Researcher: The target is a Paenibacillaceae protein containing a Phage-Barnase-EndoU-ColicinE5/D-RelE like nuclease 4 domain. Its sequence, possibly just one domain, is: MTLTLEQLVARTAKPLIADISLQVLQQLYEQYLLPYTFTYELENHEPVKLHFEKDNFCHLLGLEKMVAGKVRSQDLKLYRGPEGWDNIKNGTIDRDHMRSRAGKPNFNSLKGKWIYFLAIPRILTSDTAMIKFHKLGAELLIYGGFDNAIVHLGISRREETEFKTWCPRTILEEGKTPPLYGTKHIDGQPTLRIVSFKQEAK

The starting minibinder, 77 residues long, is: SAEEFAAKLKAAVRKLLRAFIAWLRKNGLSTNVTTDIFMKYFNRFLKEQGIDAEELYSLVDYDNIVLEYEDILKEQQ

Predicted starting complex, target first:
Amino acid sequence: MTLTLEQLVARTAKPLIADISLQVLQQLYEQYLLPYTFTYELENHEPVKLHFEKDNFCHLLGLEKMVAGKVRSQDLKLYRGPEGWDNIKNGTIDRDHMRSRAGKPNFNSLKGKWIYFLAIPRILTSDTAMIKFHKLGAELLIYGGFDNAIVHLGISRREETEFKTWCPRTILEEGKTPPLYGTKHIDGQPTLRIVSFKQEAK
Amino acid sequence: SAEEFAAKLKAAVRKLLRAFIAWLRKNGLSTNVTTDIFMKYFNRFLKEQGIDAEELYSLVDYDNIVLEYEDILKEQQ
Repeated sequence: MTLTLEQLVARTAKPLIADISLQVLQQLYEQYLLPYTFTYELENHEPVKLHFEKDNFCHLLGLEKMVAGKVRSQDLKLYRGPEGWDNIKNGTIDRDHMRSRAGKPNFNSLKGKWIYFLAIPRILTSDTAMIKFHKLGAELLIYGGFDNAIVHLGISRREETEFKTWCPRTILEEGKTPPLYGTKHIDGQPTLRIVSFKQEAK
Repeated sequence: SAEEFAAKLKAAVRKLLRAFIAWLRKNGLSTNVTTDIFMKYFNRFLKEQGIDAEELYSLVDYDNIVLEYEDILKEQQ
């Protein structure tokens, strides 16, 4: 029996992968992320207006990466963007489908993004600084602790939009115990102080 | 200690990634790979080396492997 959204968001410890459904992660995204603009005023940097869109969801969970080399190239779109969003909504793609289609090594290498996804709404206000991070398509990291890990959200500008909004690019986690590195992405890195934060309806 | 284990694991992963870079070059493949192509070729490399990918990924997640790879490429420039 998988966790409900209410049970998931109430947790103080990481869930087991078996307790997670893709639909409950989608519900979390719809209720806690999708409806909002998250605005950060930063010291010595332009303001960040962060938007989560429907087409960011599957990528943050690593779905396309999980099945890379396991499906035809033309079928990758079923695991990303608006098609991937709809396939989760209607149940065409679920955890069992992803584990079967990806195979065990691919699934295991990326499942941490599902396990720690519940932390994303929490980390948006969990520290007083962002980290400069020019890797994995991101420009900045927002981060915070959850259970035995530091969870990071990589964000970057939308290049082509007149709104100058930022979007999520990647989720990273580092455990405090081996084999994870703990604070690798934050120790000694250039930081940007957060002067103020605001969450508003879009 | 946990710190000693983490250092040894990082060193082993980096050694493996240097071998992977050499394998890419030997096979005429670009080291400037997209994330999707990285997963495909790295898994093939691990299989050819007789390395259990499931065991490796139980110790180090995918994104951290990619980040170490990028660091090694920068160091080689």

What is the site like?

Modeller: It includes a helical stretch around target residues K104 to K113, loop residues F133, K135 and L136, and a strand from T170 to E174 with the loop beyond. Lysines are plentiful among its hydrophobic patches. All structures and binding outcomes here come from computation, and none from measurement. The starting binder cannot be placed reliably on the target.

Researcher: What happens when the binder takes V to E at position 60, D to E at 61 and D to R at 63?

Modeller: That variant is a poorer predicted binder. The swaps add negative charge to a loop and reverse a charge in helix 4, but no dependable pose shows which matters.

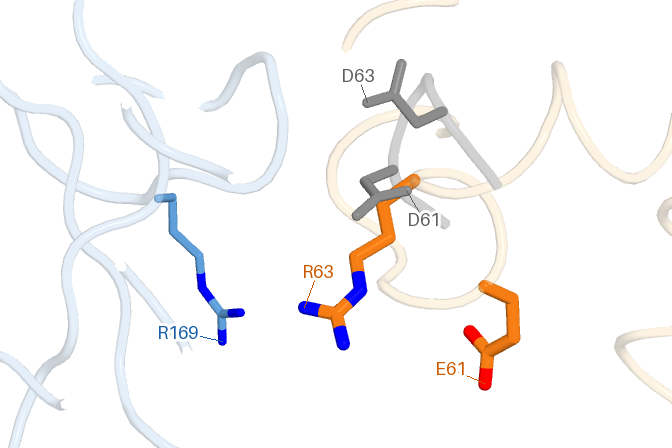
D to R at 63 and D to E at 61 with target R169, showing old side chains in gray, new ones in orange and target residues in blue. These views use one predicted model apiece and draw its polar contacts as dashes; only those that persist from model to model count as bonds in the text.

Researcher: And Y to Q at position 57?

Modeller: The predicted effect is negative. Helix 3 trades an aromatic ring for a polar amide, with no trustworthy contacts to explain the loss.

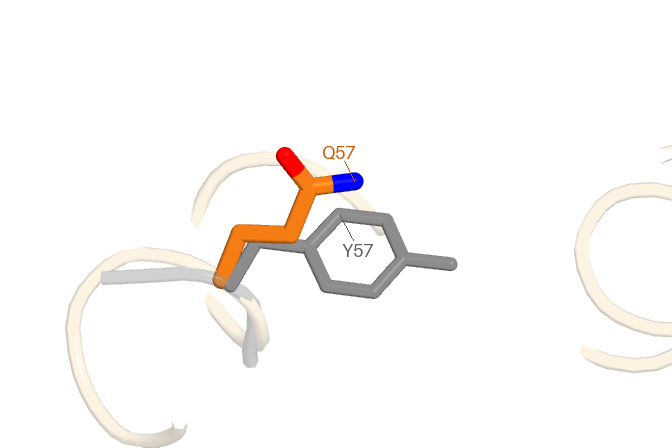
Y to Q at 57, with no target residue near enough to draw.

Researcher: L to I at position 59, D to S at 63 and E to Q at 68?

Modeller: Together they are predicted to weaken binding. Helix 3 gains a beta-branched residue and helix 4 loses negative charge, while the docking stays uncertain.

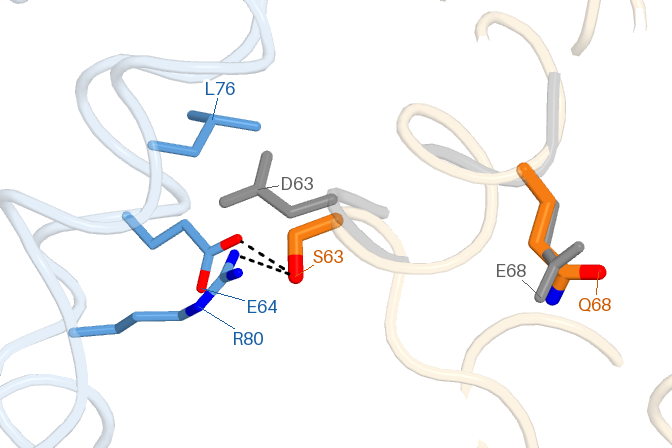
D to S at 63 and E to Q at 68, with target E64, L76 and R80.

Researcher: What about Y to T at position 62?

Modeller: It is predicted to bind more weakly. Threonine is small and generally unfavorable in helices, which might matter in helix 4, though no reliable pose supports that.

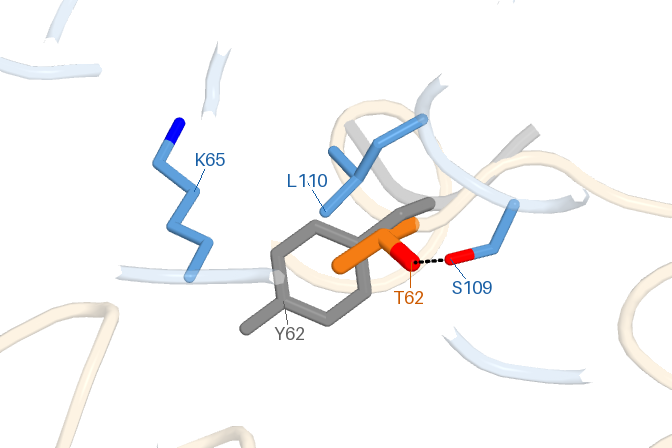
Y to T at 62, with target K65, S109 and L110.

Researcher: K to Q at position 10, E to Y at 54 and N to F at 64?

Modeller: This is a poorer predicted binder. Helix 1 loses a charge and helices 3 and 4 gain aromatic rings, without settling the binder's placement.

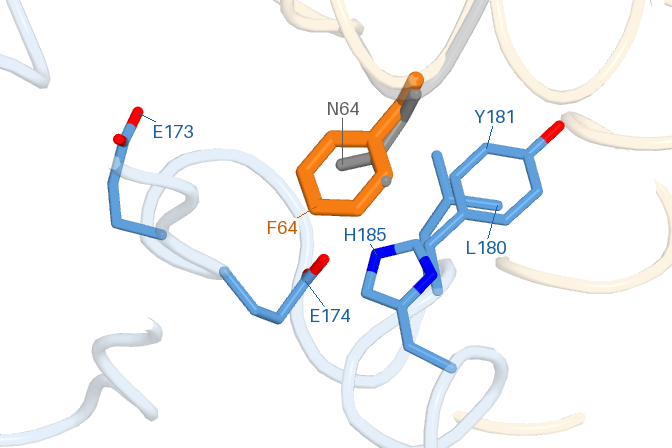
N to F at 64, with target E173, E174, L180, Y181 and H185.

Researcher: How does D to W at position 63 fare?

Modeller: It is predicted to weaken binding. A bulky ring replaces a short acid in helix 4, but the contacts are too uncertain to give a reason.

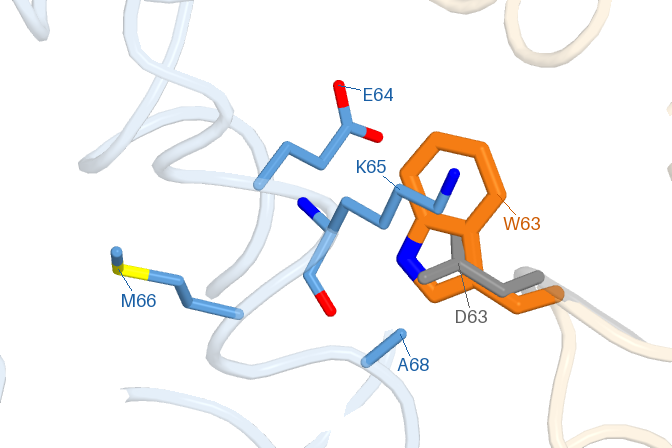
D to W at 63, with target E64, K65, M66 and A68.

Researcher: A to Q at position 6, E to K at 54 and Y to F at 57?

Modeller: The predicted effect is negative. Helix 1 gets a longer side chain, and helix 3 reverses a charge and loses a hydroxyl. The interface remains unresolved.

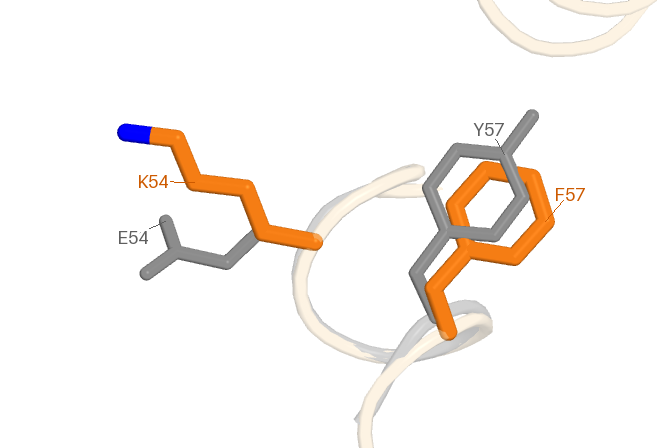
Y to F at 57 and E to K at 54, with no target residue within drawing range.

Researcher: And Y to L at position 62?

Modeller: Predicted binding is about unchanged. A credible pose does appear, with binder L62 resting against target S109 and L110 and making a backbone-to-backbone hydrogen bond with S109. Leucine seems to fit there, but the starting design remains the running best.

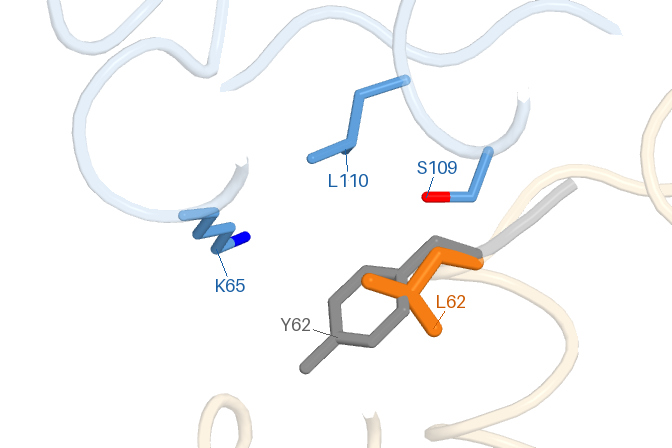
Y to L at 62, with target K65, S109 and L110.

Researcher: L to M at position 9, M to F at 39 and E to M at 70?

Modeller: That variant is predicted to bind more weakly. These hydrophobic replacements in helices 1, 2 and 4 yield no clear docking to interpret.

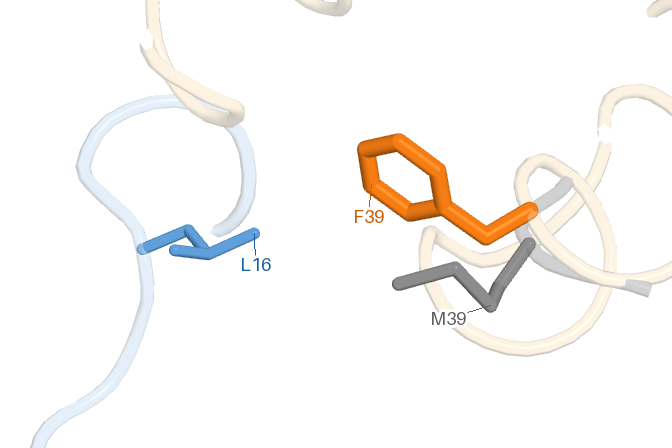
M to F at 39, with target L16.

Researcher: What does F to M at position 5 do?

Modeller: The predicted effect is roughly neutral. A flexible hydrophobic chain replaces a ring in helix 1, the placement stays doubtful, and the swap is not kept.

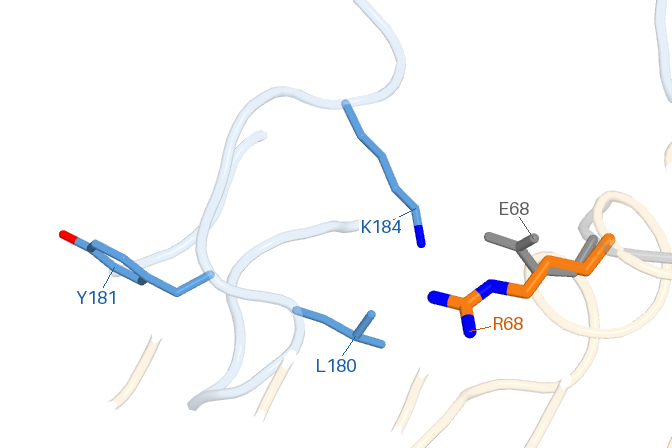
E to R at 68, a separate swap, with target L180, Y181 and K184.

Researcher: And E to R at position 68, which comes just before the position 5 swap in the order tried?

Modeller: It gives a poorer predicted binder. Reversing this helix 4 charge could be unwelcome near a lysine-rich site, though no dependable contacts confirm it. Both it and the position 5 swap are compared with the starting design, which stays the running best.

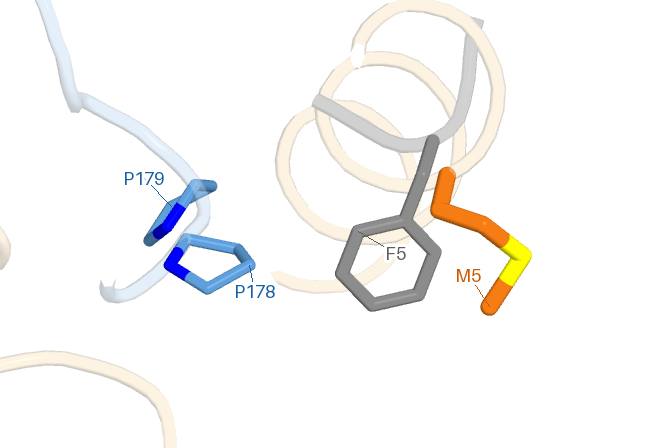
F to M at 5, with target P178 and P179.

Researcher: E to A at position 54, S to D at 58 and Y to L at 62?

Modeller: This is a far better predicted binder, and it becomes the running best. The previously uncertain interface is now well defined. In helix 3, binder A54 sits against target K104 and P105, and its backbone hydrogen-bonds to N108. Binder D58 also hydrogen-bonds to target N108 and forms a salt bridge with K111. Binder L62 again meets target S109 and L110, with the backbone bond to S109.

Leucine alone makes those same contacts without a predicted gain, so the helix 3 swaps probably supply something, perhaps a close fit and a complementary charge. Their separate shares are unknown.

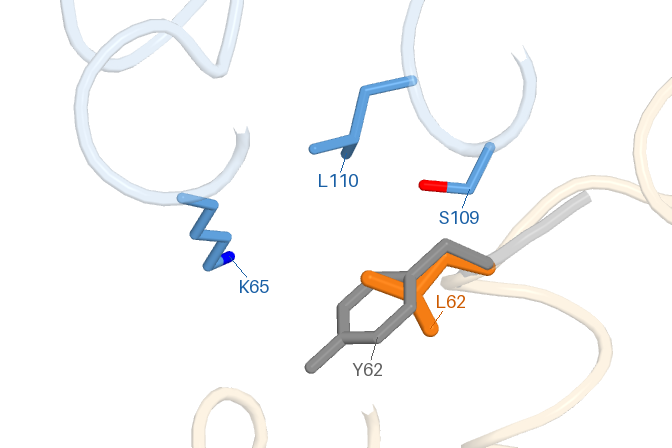
Y to L at 62 in the combined variant, with target K65, S109 and L110.

Researcher: From that design, what about D to H at position 58?

Modeller: It is predicted to bind far more weakly. The aspartate's links to target N108 and K111 give way to an unreliable pose. Histidine is larger and mostly uncharged, suggesting that a short acid suits this spot.

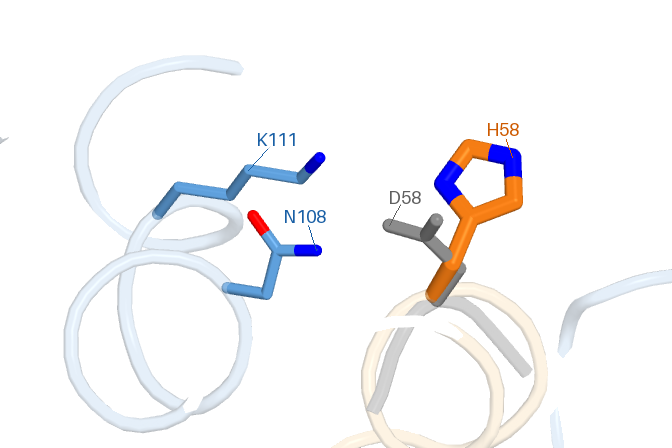
D to H at 58, overlaid on the earlier pose with target N108 and K111.

Researcher: And A to S at position 54?

Modeller: The predicted effect is negative. Serine keeps the contact with target K104 and the backbone bond to N108, but loses touch with P105. Alanine's methyl probably suits the nonpolar proline ring better.

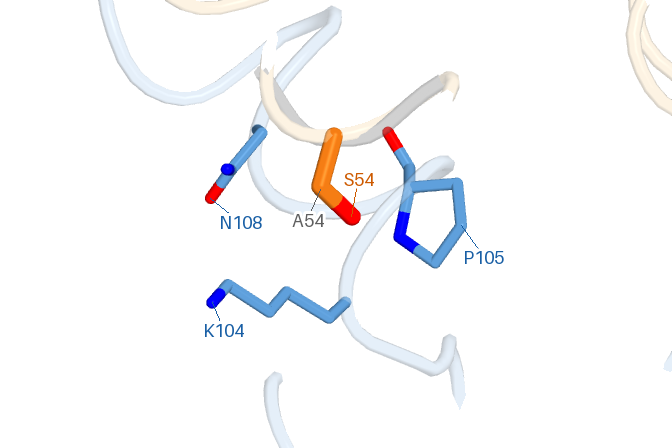
A to S at 54, with target K104, P105 and N108.

Researcher: M to F at position 39, D to N at 61 and E to F at 68?

Modeller: That is a far poorer predicted binder, with no settled pose. Beforehand, binder M39 touches target N106, and binder E68 forms a salt bridge with K184 while lying against and hydrogen-bonding to Y181. Disturbing these may outweigh any relief from neutralizing binder D61, which sits near the like-charged target E173. No single swap can be blamed.

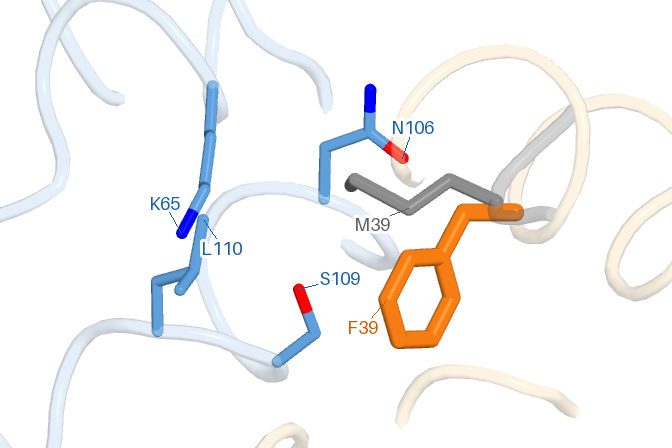
M to F at 39, overlaid on the earlier pose with target K65, N106, S109 and L110.

Researcher: K to A at position 10, A to S at 54 and Y to K at 57?

Modeller: They are predicted to weaken binding greatly, and the docking becomes uncertain. In the running best, binder K10 touches target Y181, and binder Y57 lies across P105, N108 and S109. Serine at 54 is less damaging alone, so the other swaps probably contribute, perhaps by replacing ring packing with positive charge near target lysines.

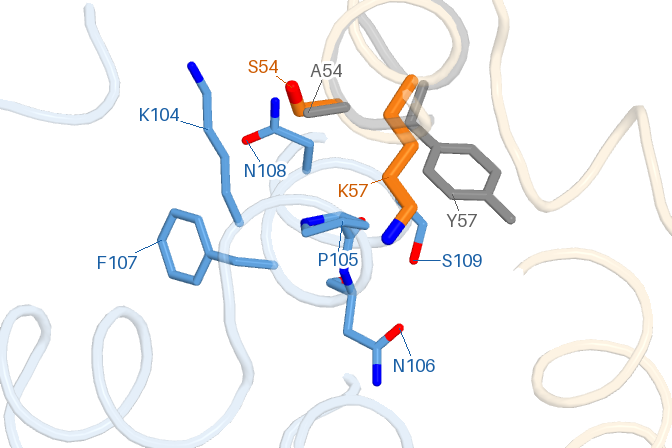
Y to K at 57 and A to S at 54, overlaid on the earlier pose with target K104 through S109.

Researcher: F to W at position 5, K to E at 10 and D to Q at 63?

Modeller: The predicted effect is strongly negative, leaving no trustworthy placement. Before the swaps, binder F5 and K10 touch target P178 and Y181 respectively. Binder D63 pairs with target K113, hydrogen-bonds to T170 and contacts L136. Glutamine cannot keep that salt bridge, a plausible cause, although the helix 1 swaps may also matter.

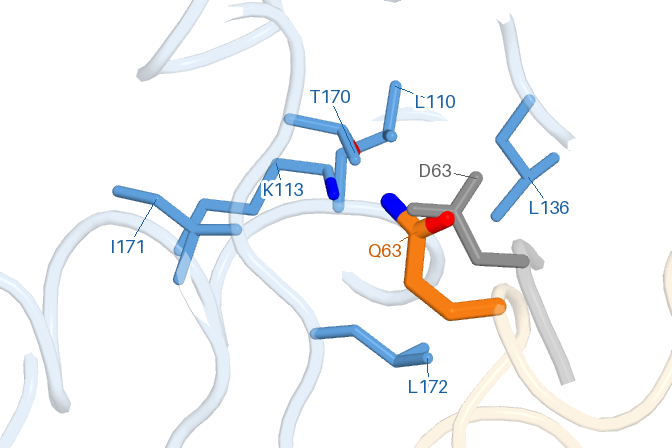
D to Q at 63, overlaid on the earlier pose with target residues including K113, L136 and T170.

Researcher: What about M to L at position 39?

Modeller: It is predicted to bind more tightly and becomes the running best. Both side chains reach from helix 2 to target N106, so the contacts do not explain the gain. Leucine's lower flexibility may help.

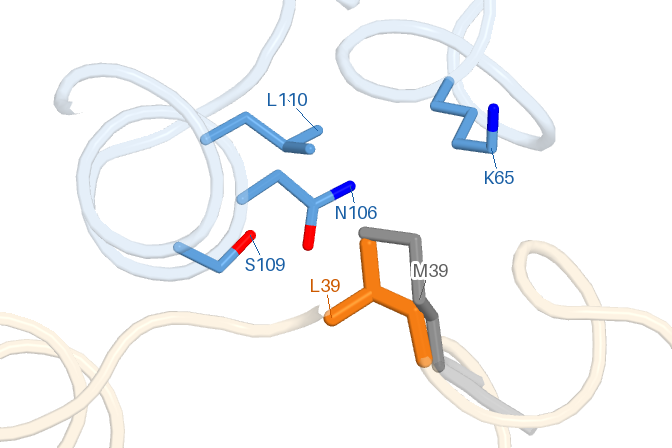
M to L at 39, with target K65, N106, S109 and L110.

Researcher: Which design is best overall?

Modeller: The one carrying M to L at 39, E to A at 54, S to D at 58 and Y to L at 62. It is a far better predicted binder than the start, with a confidently modelled interface. Its sequence is: SAEEFAAKLKAAVRKLLRAFIAWLRKNGLSTNVTTDIFLKYFNRFLKEQGIDAAELYDLVDLDNIVLEYEDILKEQQ

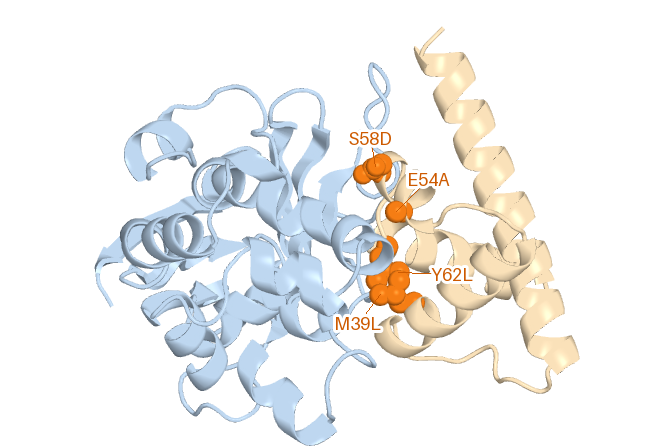
The final complex, with the target pale blue, the binder pale orange and side chains that differ from the start as orange spheres.

Researcher: So what does this target want from a binder?

Modeller: The predictions favor an interface carried mainly by binder helices 3 and 4. Against target K104 to L110, they favor a small nonpolar alanine at 54, tyrosine at 57, and leucine at 62 and at 39 in helix 2. Binder L67, never varied, adds hydrophobic packing against target F133, L136 and L172.

They also favor acids facing the target's lysines: binder D58 with K111, D63 with K113, E68 with K184, and the unvaried D71 with K135 and K184.

They disfavor histidine at 58 and serine at 54. Losing the ring at 57 or the acids at 63 and 68 also looks unfavorable, though that evidence comes from combined swaps or uncertain poses.